User: The target is a MarR family winged helix-turn-helix transcriptional regulator from Clostridioides difficile.

Target sequence: MNSNSEEKLNDVFLQLMRIYFIRTHFYFDKLGLYHGQPQILFSLKMKDGQSQKELADKRKVKASTTTVMIKRMEKAGLVERKQDEKDQRVSRIFLTDKGLEICNKVEEFNKELERDFF

Starting nanobody, numbered sequentially along the chain: QVQLVESGGGLVQAGGSLRLSCAASGLTSDDYSMGWFRQAPGKEREFVAAITWLGATFYADSVKGRFTISRDNSKNTQYLQMNSLKPEDTAVYYCAALVLTDPETLEFQMYWGQGTQVTVSS

Computed backbone of the complex, before any changes:
Amino acid sequence: MNSNSEEKLNDVFLQLMRIYFIRTHFYFDKLGLYHGQPQILFSLKMKDGQSQKELADKRKVKASTTTVMIKRMEKAGLVERKQDEKDQRVSRIFLTDKGLEICNKVEEFNKELERDFF
Amino acid sequence: QVQLVESGGGLVQAGGSLRLSCAASGLTSDDYSMGWFRQAPGKEREFVAAITWLGATFYADSVKGRFTISRDNSKNTQYLQMNSLKPEDTAVYYCAALVLTDPETLEFQMYWGQGTQVTVSS
């Protein structure tokens, strides 16, 4: 494979991903989601009850950044905090019904994009 | 340093199945997309399948309905399940990752694996 063929292929794939990014973030704005919140929501849908440290580690960001984001999401009713049963110093983060509903709406939107792109 | 390592390639008879894996390391966030490309002898590398960071999947027409891409974010690994394989699926399969490096300008960085051979005998 020569470098020109790889660069051309990269351009086509990159354009697809740019369109995907633009459309998904427009939809996130319609749902009232802030940057970073969709990633936390889907991480919790995959494994509910994670600690703030676990969520911060997956995103490779400072714990303080994750703490601020979780506080905003809790205020918006997307998640709730509960004390860990065995270690009261640990907060566990859970999806609310509203948080799960948002995840479901995003998943439906993804299916529409899958159909429209191909 | 980002590294992508493919595995699962090999020789299989037509009509058979293979499952390719691609393990990623050195990625610092969870907002990257992954995909598979292939290159047959004497042909240009072509898109096979992709899965986005939110789980949306896309397939080339030639593999739609036969191949399934998935990912396990806890292992930073993606998989390509290839069913009903045909001799024309014979190629080197390359794993790719696409990382958003600047959300303001929508700049991306592409990373490639070294490839794994899939050979489908008739």
């Amino acid at each position: 494979m020569n470098s020109n063929s790889e660069e051309k292929l990269n351009d086509v794939f990159l354009q697809l991903m740019r369109i995907y990014f633009i459309r998904t973030h427009f939809y996130f704005d319609k749902l009232g989601l802030y940057h970073g919140q969709p990633q936390i929501l889907f991480s919790l849908k995959m494994k509910d009850g994670q600690s703030q440290k676990e969520l911060a580690d997956k995103r490779k960001v400072k714990a303080s950044t994750t703490t601020v984001m979780i506080k905003r999401m809790e205020k918006a009713g997307l998640v709730e905090r509960k004390q860990d049963e065995k270690d009261q110093r640990v907060s566990r983060i859970f999806l609310t019904d509203k948080g799960l509903e948002i995840c479901n709406k995003v998943e439906e939107f993804n299916k529409e994009l899958e159909r429209d792109f191909f | 340093q980002v590294q992508l390592v493919e595995s699962g390639g090999g020789l299989v008879q037509a009509g058979g199945s293979l499952r390719l894996s691609c393990a990623a390391s050195g990625l610092t966030s969870d907002d990257y997309s992954m995909g598979w490309f292939r290159q047959a002898p004497g042909k240009e590398r072509e898109f096979v399948a992709a899965i986005t960071w939110l789980g949306a999947t896309f397939y080339a027409d030639s593999v739609k309905g036969r191949f399934t891409i998935s990912r396990d974010n806890s292992k930073n690994t993606q998989y390509l399940q290839m069913n009903s394989l045909k001799p024309e699926d014979t190629a080197v399969y390359y794993c790719a990752a696409l990382v958003l490096t600047d959300p303001e300008t929508l700049e991306f960085q592409m990373y490639w694996g070294q490839g794994t051979q899939v050979t489908v005998s008739s």

Model: All structures here are computed, so every effect on binding is a prediction rather than a measurement.

User: What does the binder swap M110K in CDR3 do?

Model: The modelled interface improves, and this candidate becomes the parent sequence. M110 lay against target N10 and F13, whereas the lysine finds no stable partner. Binder S33 gains target F13 and M17, while binder R45 loses its salt bridge to target E6. These trades do not clearly explain the gain.

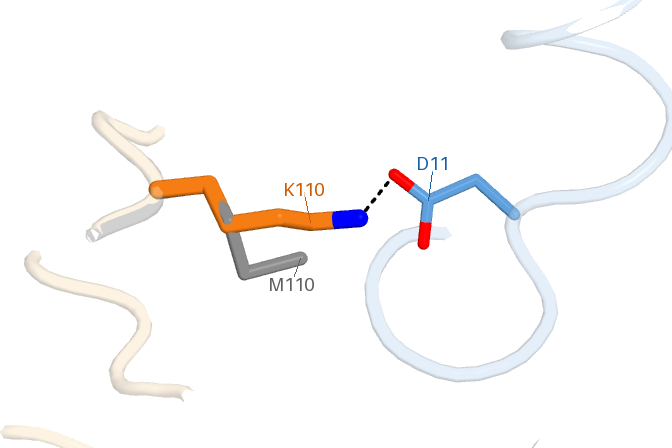
M110K near target D11, with the old side chain gray, the new one orange and the target residue blue. Here and below, any dashes link polar atoms that lie close in one sampled model; the discussion ignores those that don't recur across predictions.

User: What about F58P/A97K, in CDR2 and CDR3?

Model: Predicted binding is greatly reduced, and the nanobody cannot be placed reliably. Binder F58 nestled among target L16, M17, Y20, L113, E114, F117 and F118, while A97 only grazed target F13. Proline removes the ring from a largely hydrophobic patch and lysine brings charge near one, so either could be responsible.

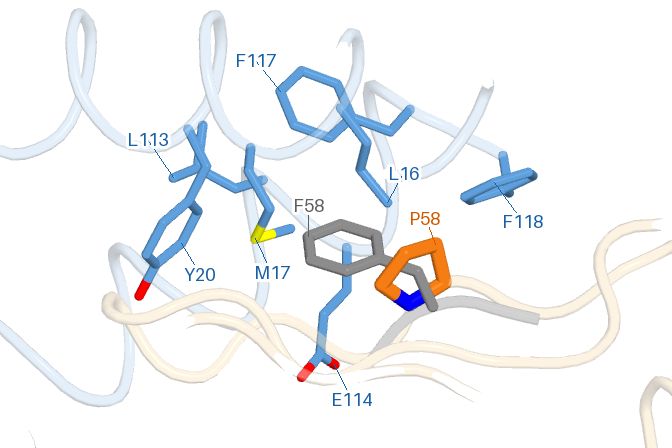
F58P laid onto the earlier pose, with target L16, Y20, F117 and F118.

User: How does M34I/A50F/W53M/L54D, across CDR1 and CDR2, fare?

Model: It is strongly disfavored by the calculation, with no dependable binding arrangement. In the parent sequence, M34 and A50 lie by target F13, W53 meets target Y20 and F21, and L54 rests against target F28, P38 and Q39. Burying aspartate there is plausibly costly, but that swap is not isolated.

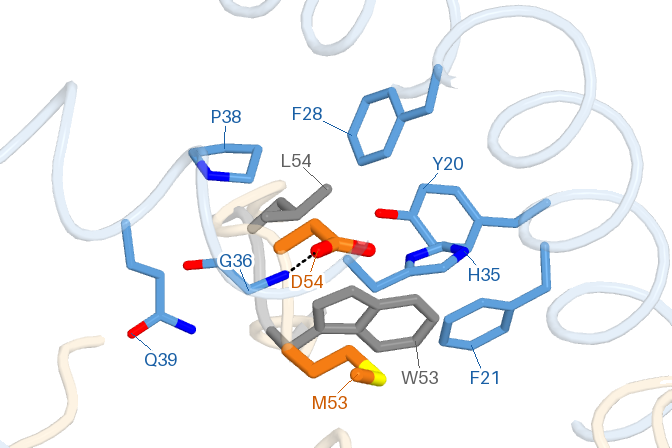
L54D and W53M with target Y20, F21, F28, P38 and Q39.

User: And D31S/T52M/W53Y/F58M, in the same loops?

Model: This is a large predicted loss. The binder shifts, and M58 keeps only target F118 from the ring's broad patch. Binder M52 still touches target M17 and Y20 but lacks threonine's hydrogen bond to Y20. S31 retains a bond to target H35, and Y53 meets target F21, F28 and Q39. Positions 52 and 58 are the likeliest suspects.

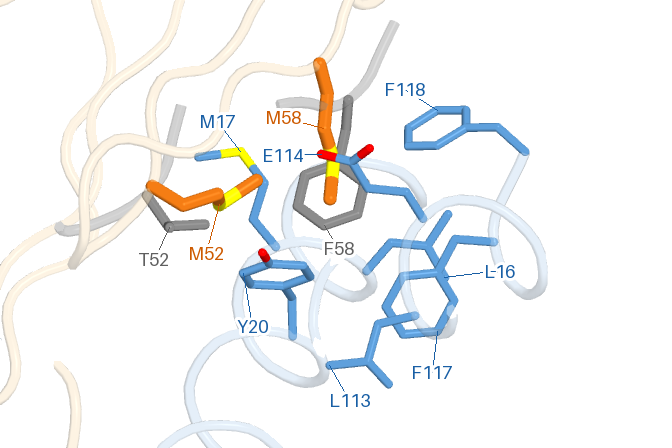
F58M and T52M with target M17, Y20, F117 and F118.

User: What happens with G55F/Y59F in CDR2?

Model: Predicted binding is improved, and both swaps enter the parent sequence. Binder F55 brushes target F42 as well as N110 and E114, which glycine already approached. F59 skims target F118, as tyrosine did. Extra hydrophobic surface may help, but such light contacts cannot assign the credit.

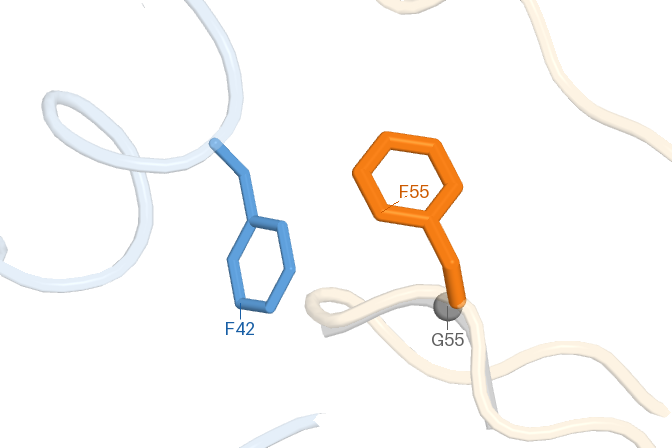
G55F beside target F42.

User: What of F58R/L100I/L106I/K110W, in CDR2 and CDR3?

Model: The modelled interface deteriorates sharply. Binder R58 holds only target F118, suggesting that a charged chain cannot replace the ring. The isoleucines preserve contacts around target R18, F21 and I22. W110 touches target N10 and F13, but gives up a salt bridge to target D11 that K110 makes in the current parent sequence.

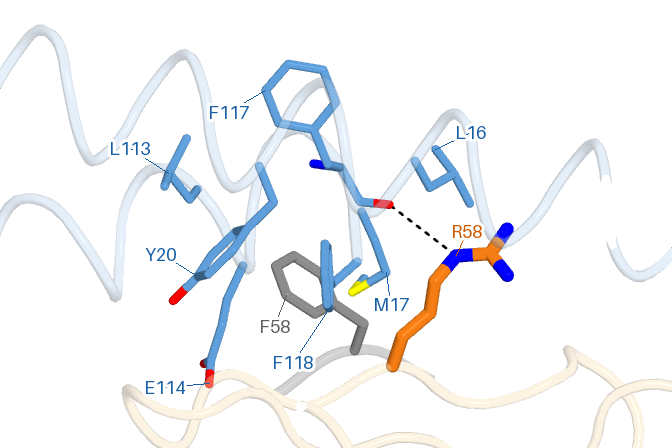
F58R with target L16, Y20, L113 and F118.

User: Does Q109E in CDR3 change anything?

Model: Predicted binding is essentially unchanged, so the swap is not kept. Glutamine only grazed target N2, and glutamate has no lasting partner, as expected of a peripheral position.

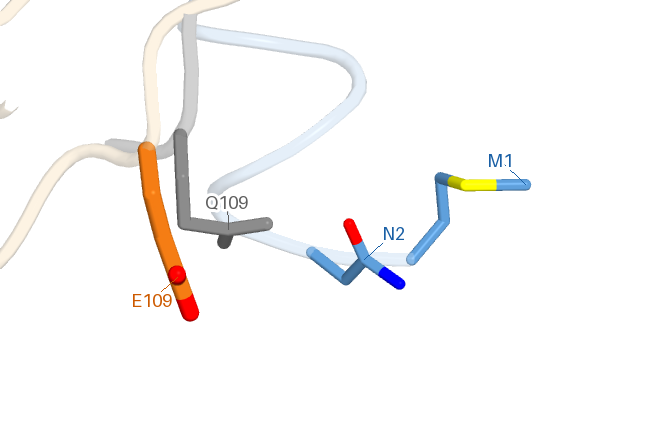
Q109E near target M1 and N2.

User: And F55Y in CDR2?

Model: The calculation has no real preference, and F55 stays. Tyrosine keeps the faint contacts with target F42, N110 and E114 and just reaches M46. Its hydroxyl appears to add little.

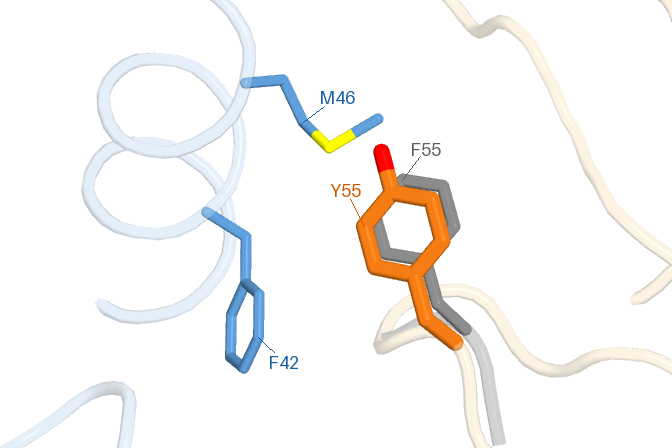
F55Y with target F42 and M46.

User: How about S33I/L54N/T57F/L100W, spanning all three CDRs?

Model: A large predicted loss follows. Binder N54 hydrogen-bonds to target Y20 but gives up leucine's packing with P38 and Q39, and binder I33 loses target F13. F57 keeps its backbone bond to target E114, and W100 adds target H35. The new contacts apparently cannot repay the lost packing, though no single swap can be blamed.

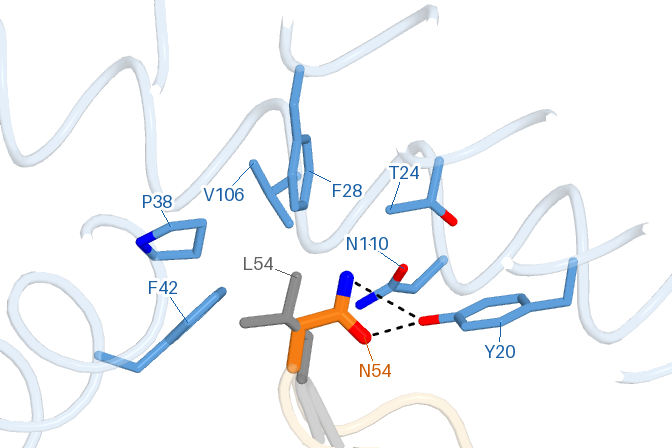
L54N with target Y20, F28, P38, F42 and N110.

User: What does W53F in CDR2 do alone?

Model: It is neutral in the calculation and is not carried forward. The smaller ring keeps target Q39 and exchanges F28 for Y20, so tryptophan seems dispensable here.

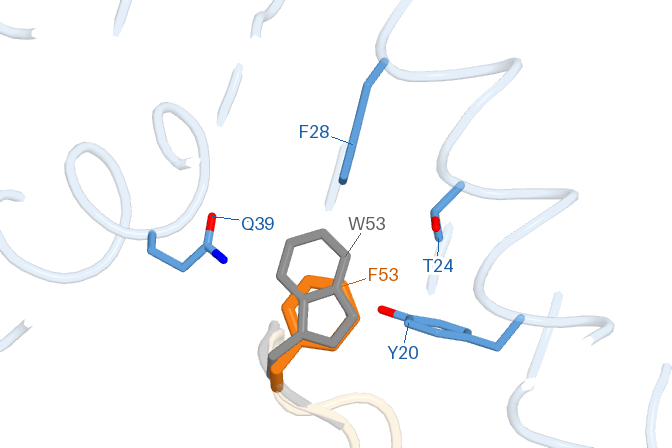
W53F with target Y20, F28 and Q39.

User: And the candidate L54V/F58S/L100I/P103L?

Model: Predicted binding is severely reduced, and no trustworthy complex emerges. In CDR2, valine shortens the side chain that reached target F28, P38, Q39 and F42, while serine removes the ring beside target F117 and F118. Both could leave hydrophobic surface uncovered. The CDR3 swaps alter residues that touched target F21 and may also contribute.

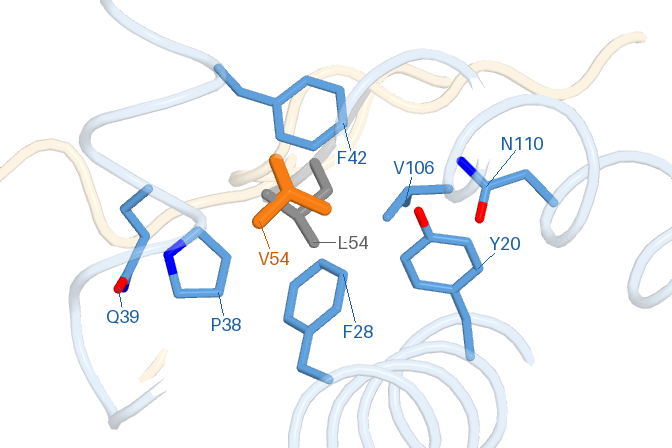
L54V with target F28, P38, Q39 and F42.

User: What comes of D30E/W53M, in CDR1 and CDR2?

Model: There is neither a predicted gain nor a loss, and the parent sequence stands. Binder E30 preserves the salt bridge to target R59 and also reaches Q39. M53 loses target F28 and only skims Q39. A ring at 53 may be optional, unless the two swaps offset each other.

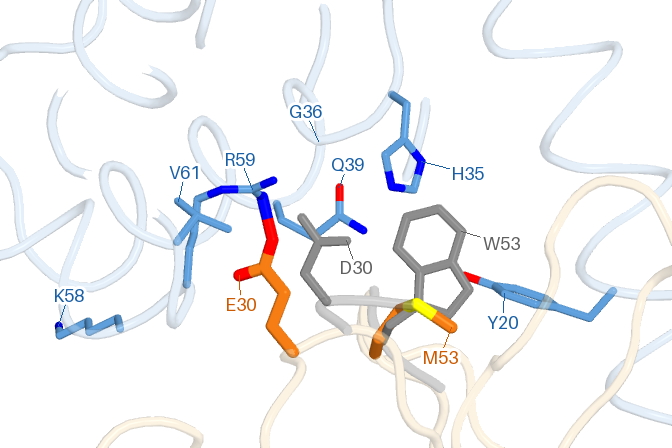
D30E and W53M with target Y20, Q39 and R59.

User: What about F108Y in CDR3?

Model: The modelled interface holds level, so F108 remains. Tyrosine still lies against target L14 and M17, trading contact with R18 for a hydrogen bond to the M17 backbone. Either ring seems to serve.

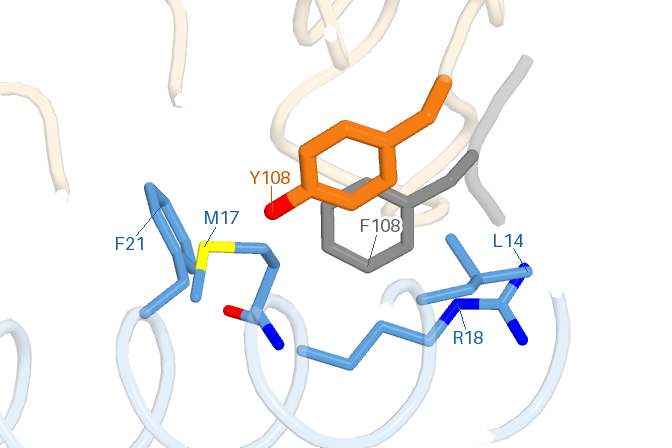
F108Y with target L14, M17 and R18.

User: How does A50W/W53L/L106Y/Q109I, in CDR2 and CDR3, turn out?

Model: The calculation disfavors it heavily. The binder moves, and Y106 loses target F21 and the backbone bond to R18, lying against I22 and H25. Binder W50 spreads from target F13 onto L14 and M17, L53 meets target F21 and Q39, and I109 has no steady partner. Added bulk at 50 or 106 may force the shift.

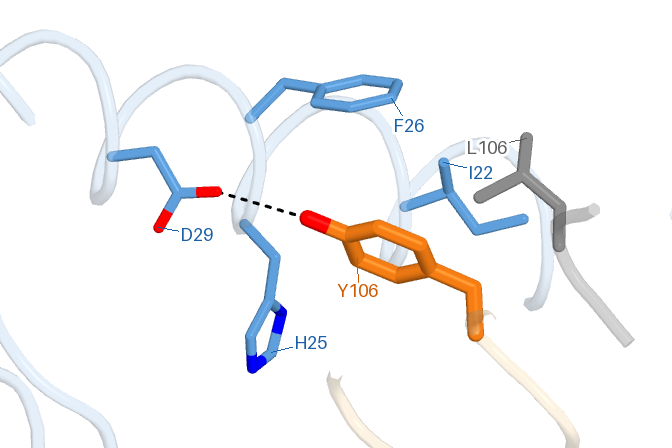
L106Y with target I22 and H25, the old binder laid onto the new pose.

User: And D30G alone, in CDR1?

Model: Predicted binding is reduced. Glycine makes a backbone hydrogen bond to target Q39 but forfeits the salt bridge to R59. Binder L54 and T57 also lose their backbone bonds to target N110 and E114. Since the candidate with glutamate was tolerated, an acidic side chain here probably helps seat the loops.

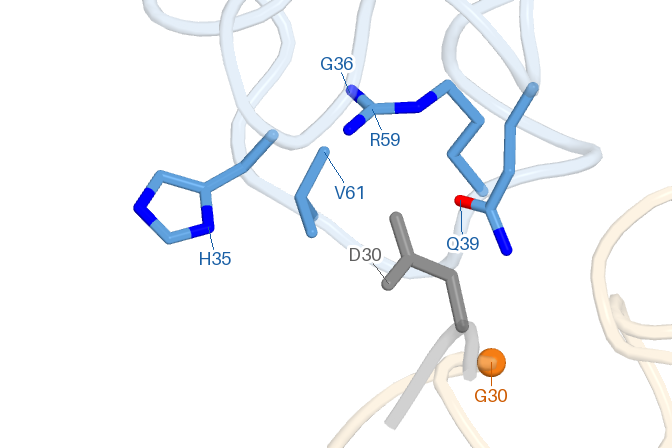
D30G with target Q39 and R59.

User: What does F58H in CDR2 do?

Model: It causes a large predicted loss. The pose shifts, and histidine touches target E114 and hydrogen-bonds to N110, abandoning the hydrophobic patch. This single swap isolates position 58 and suggests that a polar ring is inadequate. That fits the poor predictions for candidates carrying proline, methionine, arginine or serine there, all of which lack the phenyl ring.

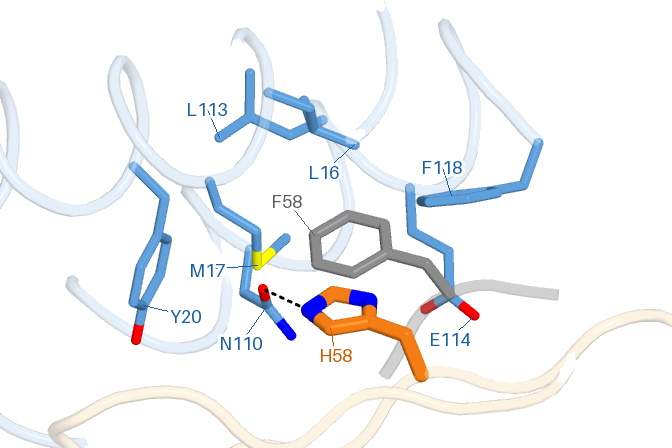
F58H with target Y20, N110, E114 and F118.

User: What happens with S29F/W53Y/E104D/Q109E, across all three CDRs?

Model: This candidate is favored by the calculation and becomes the parent sequence. Binder Y53 keeps target Q39 and trades F28 for Y20, while F29, D104 and E109 make no persistent contact. Binder D31 exchanges a hydrogen bond to target Q39 for one to the K60 backbone. Q109E alone was neutral, as was W53F with similar contacts, so the source of the gain is unclear.

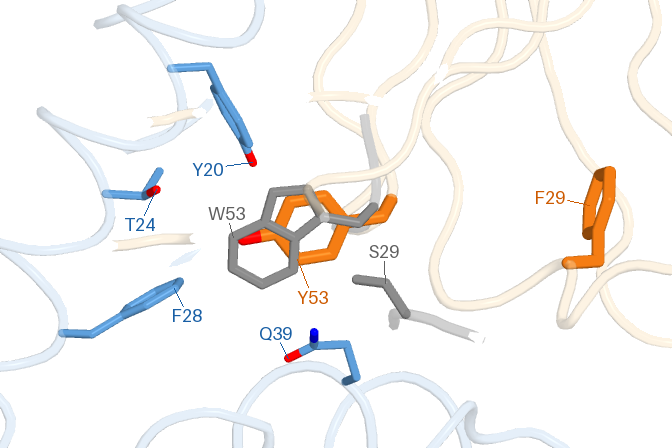
W53Y and S29F with target Y20, F28 and Q39.

User: How about D31Y/S33A in CDR1?

Model: The modelled interface deteriorates. Binder Y31 reaches target F21 and hydrogen-bonds to H35, but surrenders the salt bridge to R59 and the bond to the K60 backbone. Binder A33 touches target F13 and M17 as serine did, making the lost aspartate the likelier cause.

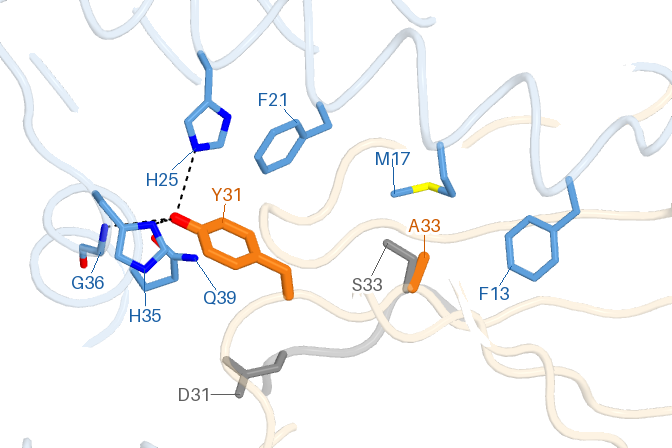
D31Y and S33A with target F13, M17, F21 and H35, the old binder laid onto the new pose.

User: And A50L/L54F/L100F/E109R, in CDR2 and CDR3?

Model: The result is a predicted loss. Binder L50 adds target L16 and M17, F100 adds target L14, M17 and R18, F54 keeps leucine's partners, and R109 stays unengaged. Meanwhile, binder D31, Y53 and F58 lose contacts with target K60, Q39 and L16, respectively. Larger side chains may gain their contacts at the expense of the fit elsewhere.

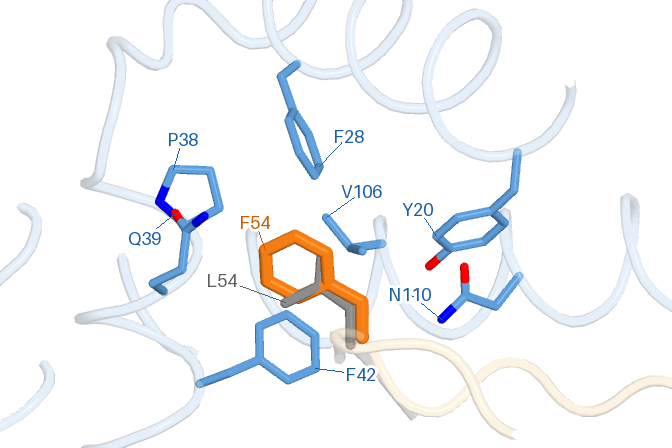
L54F with target F28, P38, Q39 and F42.

User: Which design is best overall, and what does this target want from a binder?

Model: The best carries S29F/W53Y/G55F/Y59F/E104D/Q109E/M110K. Its predicted binding is greatly improved over the start, and its interface is modelled with confidence.

Final sequence: QVQLVESGGGLVQAGGSLRLSCAASGLTFDDYSMGWFRQAPGKEREFVAAITYLFATFFADSVKGRFTISRDNSKNTQYLQMNSLKPEDTAVYYCAALVLTDPDTLEFEKYWGQGTQVTVSS

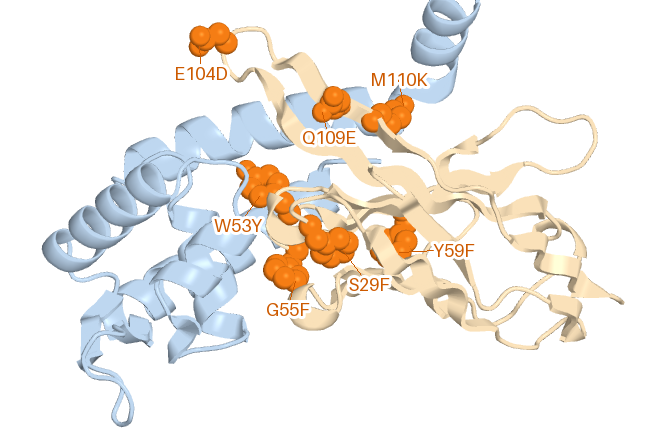
The whole final complex, with the target pale blue, the binder pale orange and side chains that differ from the start as orange spheres.

The predictions favor well-fitted hydrophobic side chains against the target's helices. The clearest need is phenylalanine at binder 58, against target L16, Y20, L113, F117 and F118. Leucine at 54 suits target F28, P38 and F42, although it was only replaced alongside other swaps. Small binder residues S33 and A50 sit by target F13, while binder L98, L100, L106 and F108 cover the target surface from F13 to I22.

Polar contacts frame this core. Binder T52 hydrogen-bonds to target Y20, the backbones of binder 54 and 57 bond to target N110 and E114, and acidic residues at binder 30 and 31 face the target's basic K58, R59 and K60. Binder positions 53, 55 and 108 accept alternative aromatic rings, and lysine is favored over methionine at 110.

The calculations argue against replacing F58 or removing the CDR1 acids. Less directly, they disfavor a polar residue at 54 and added bulk at 50, 100 or 106, even when new contacts appear.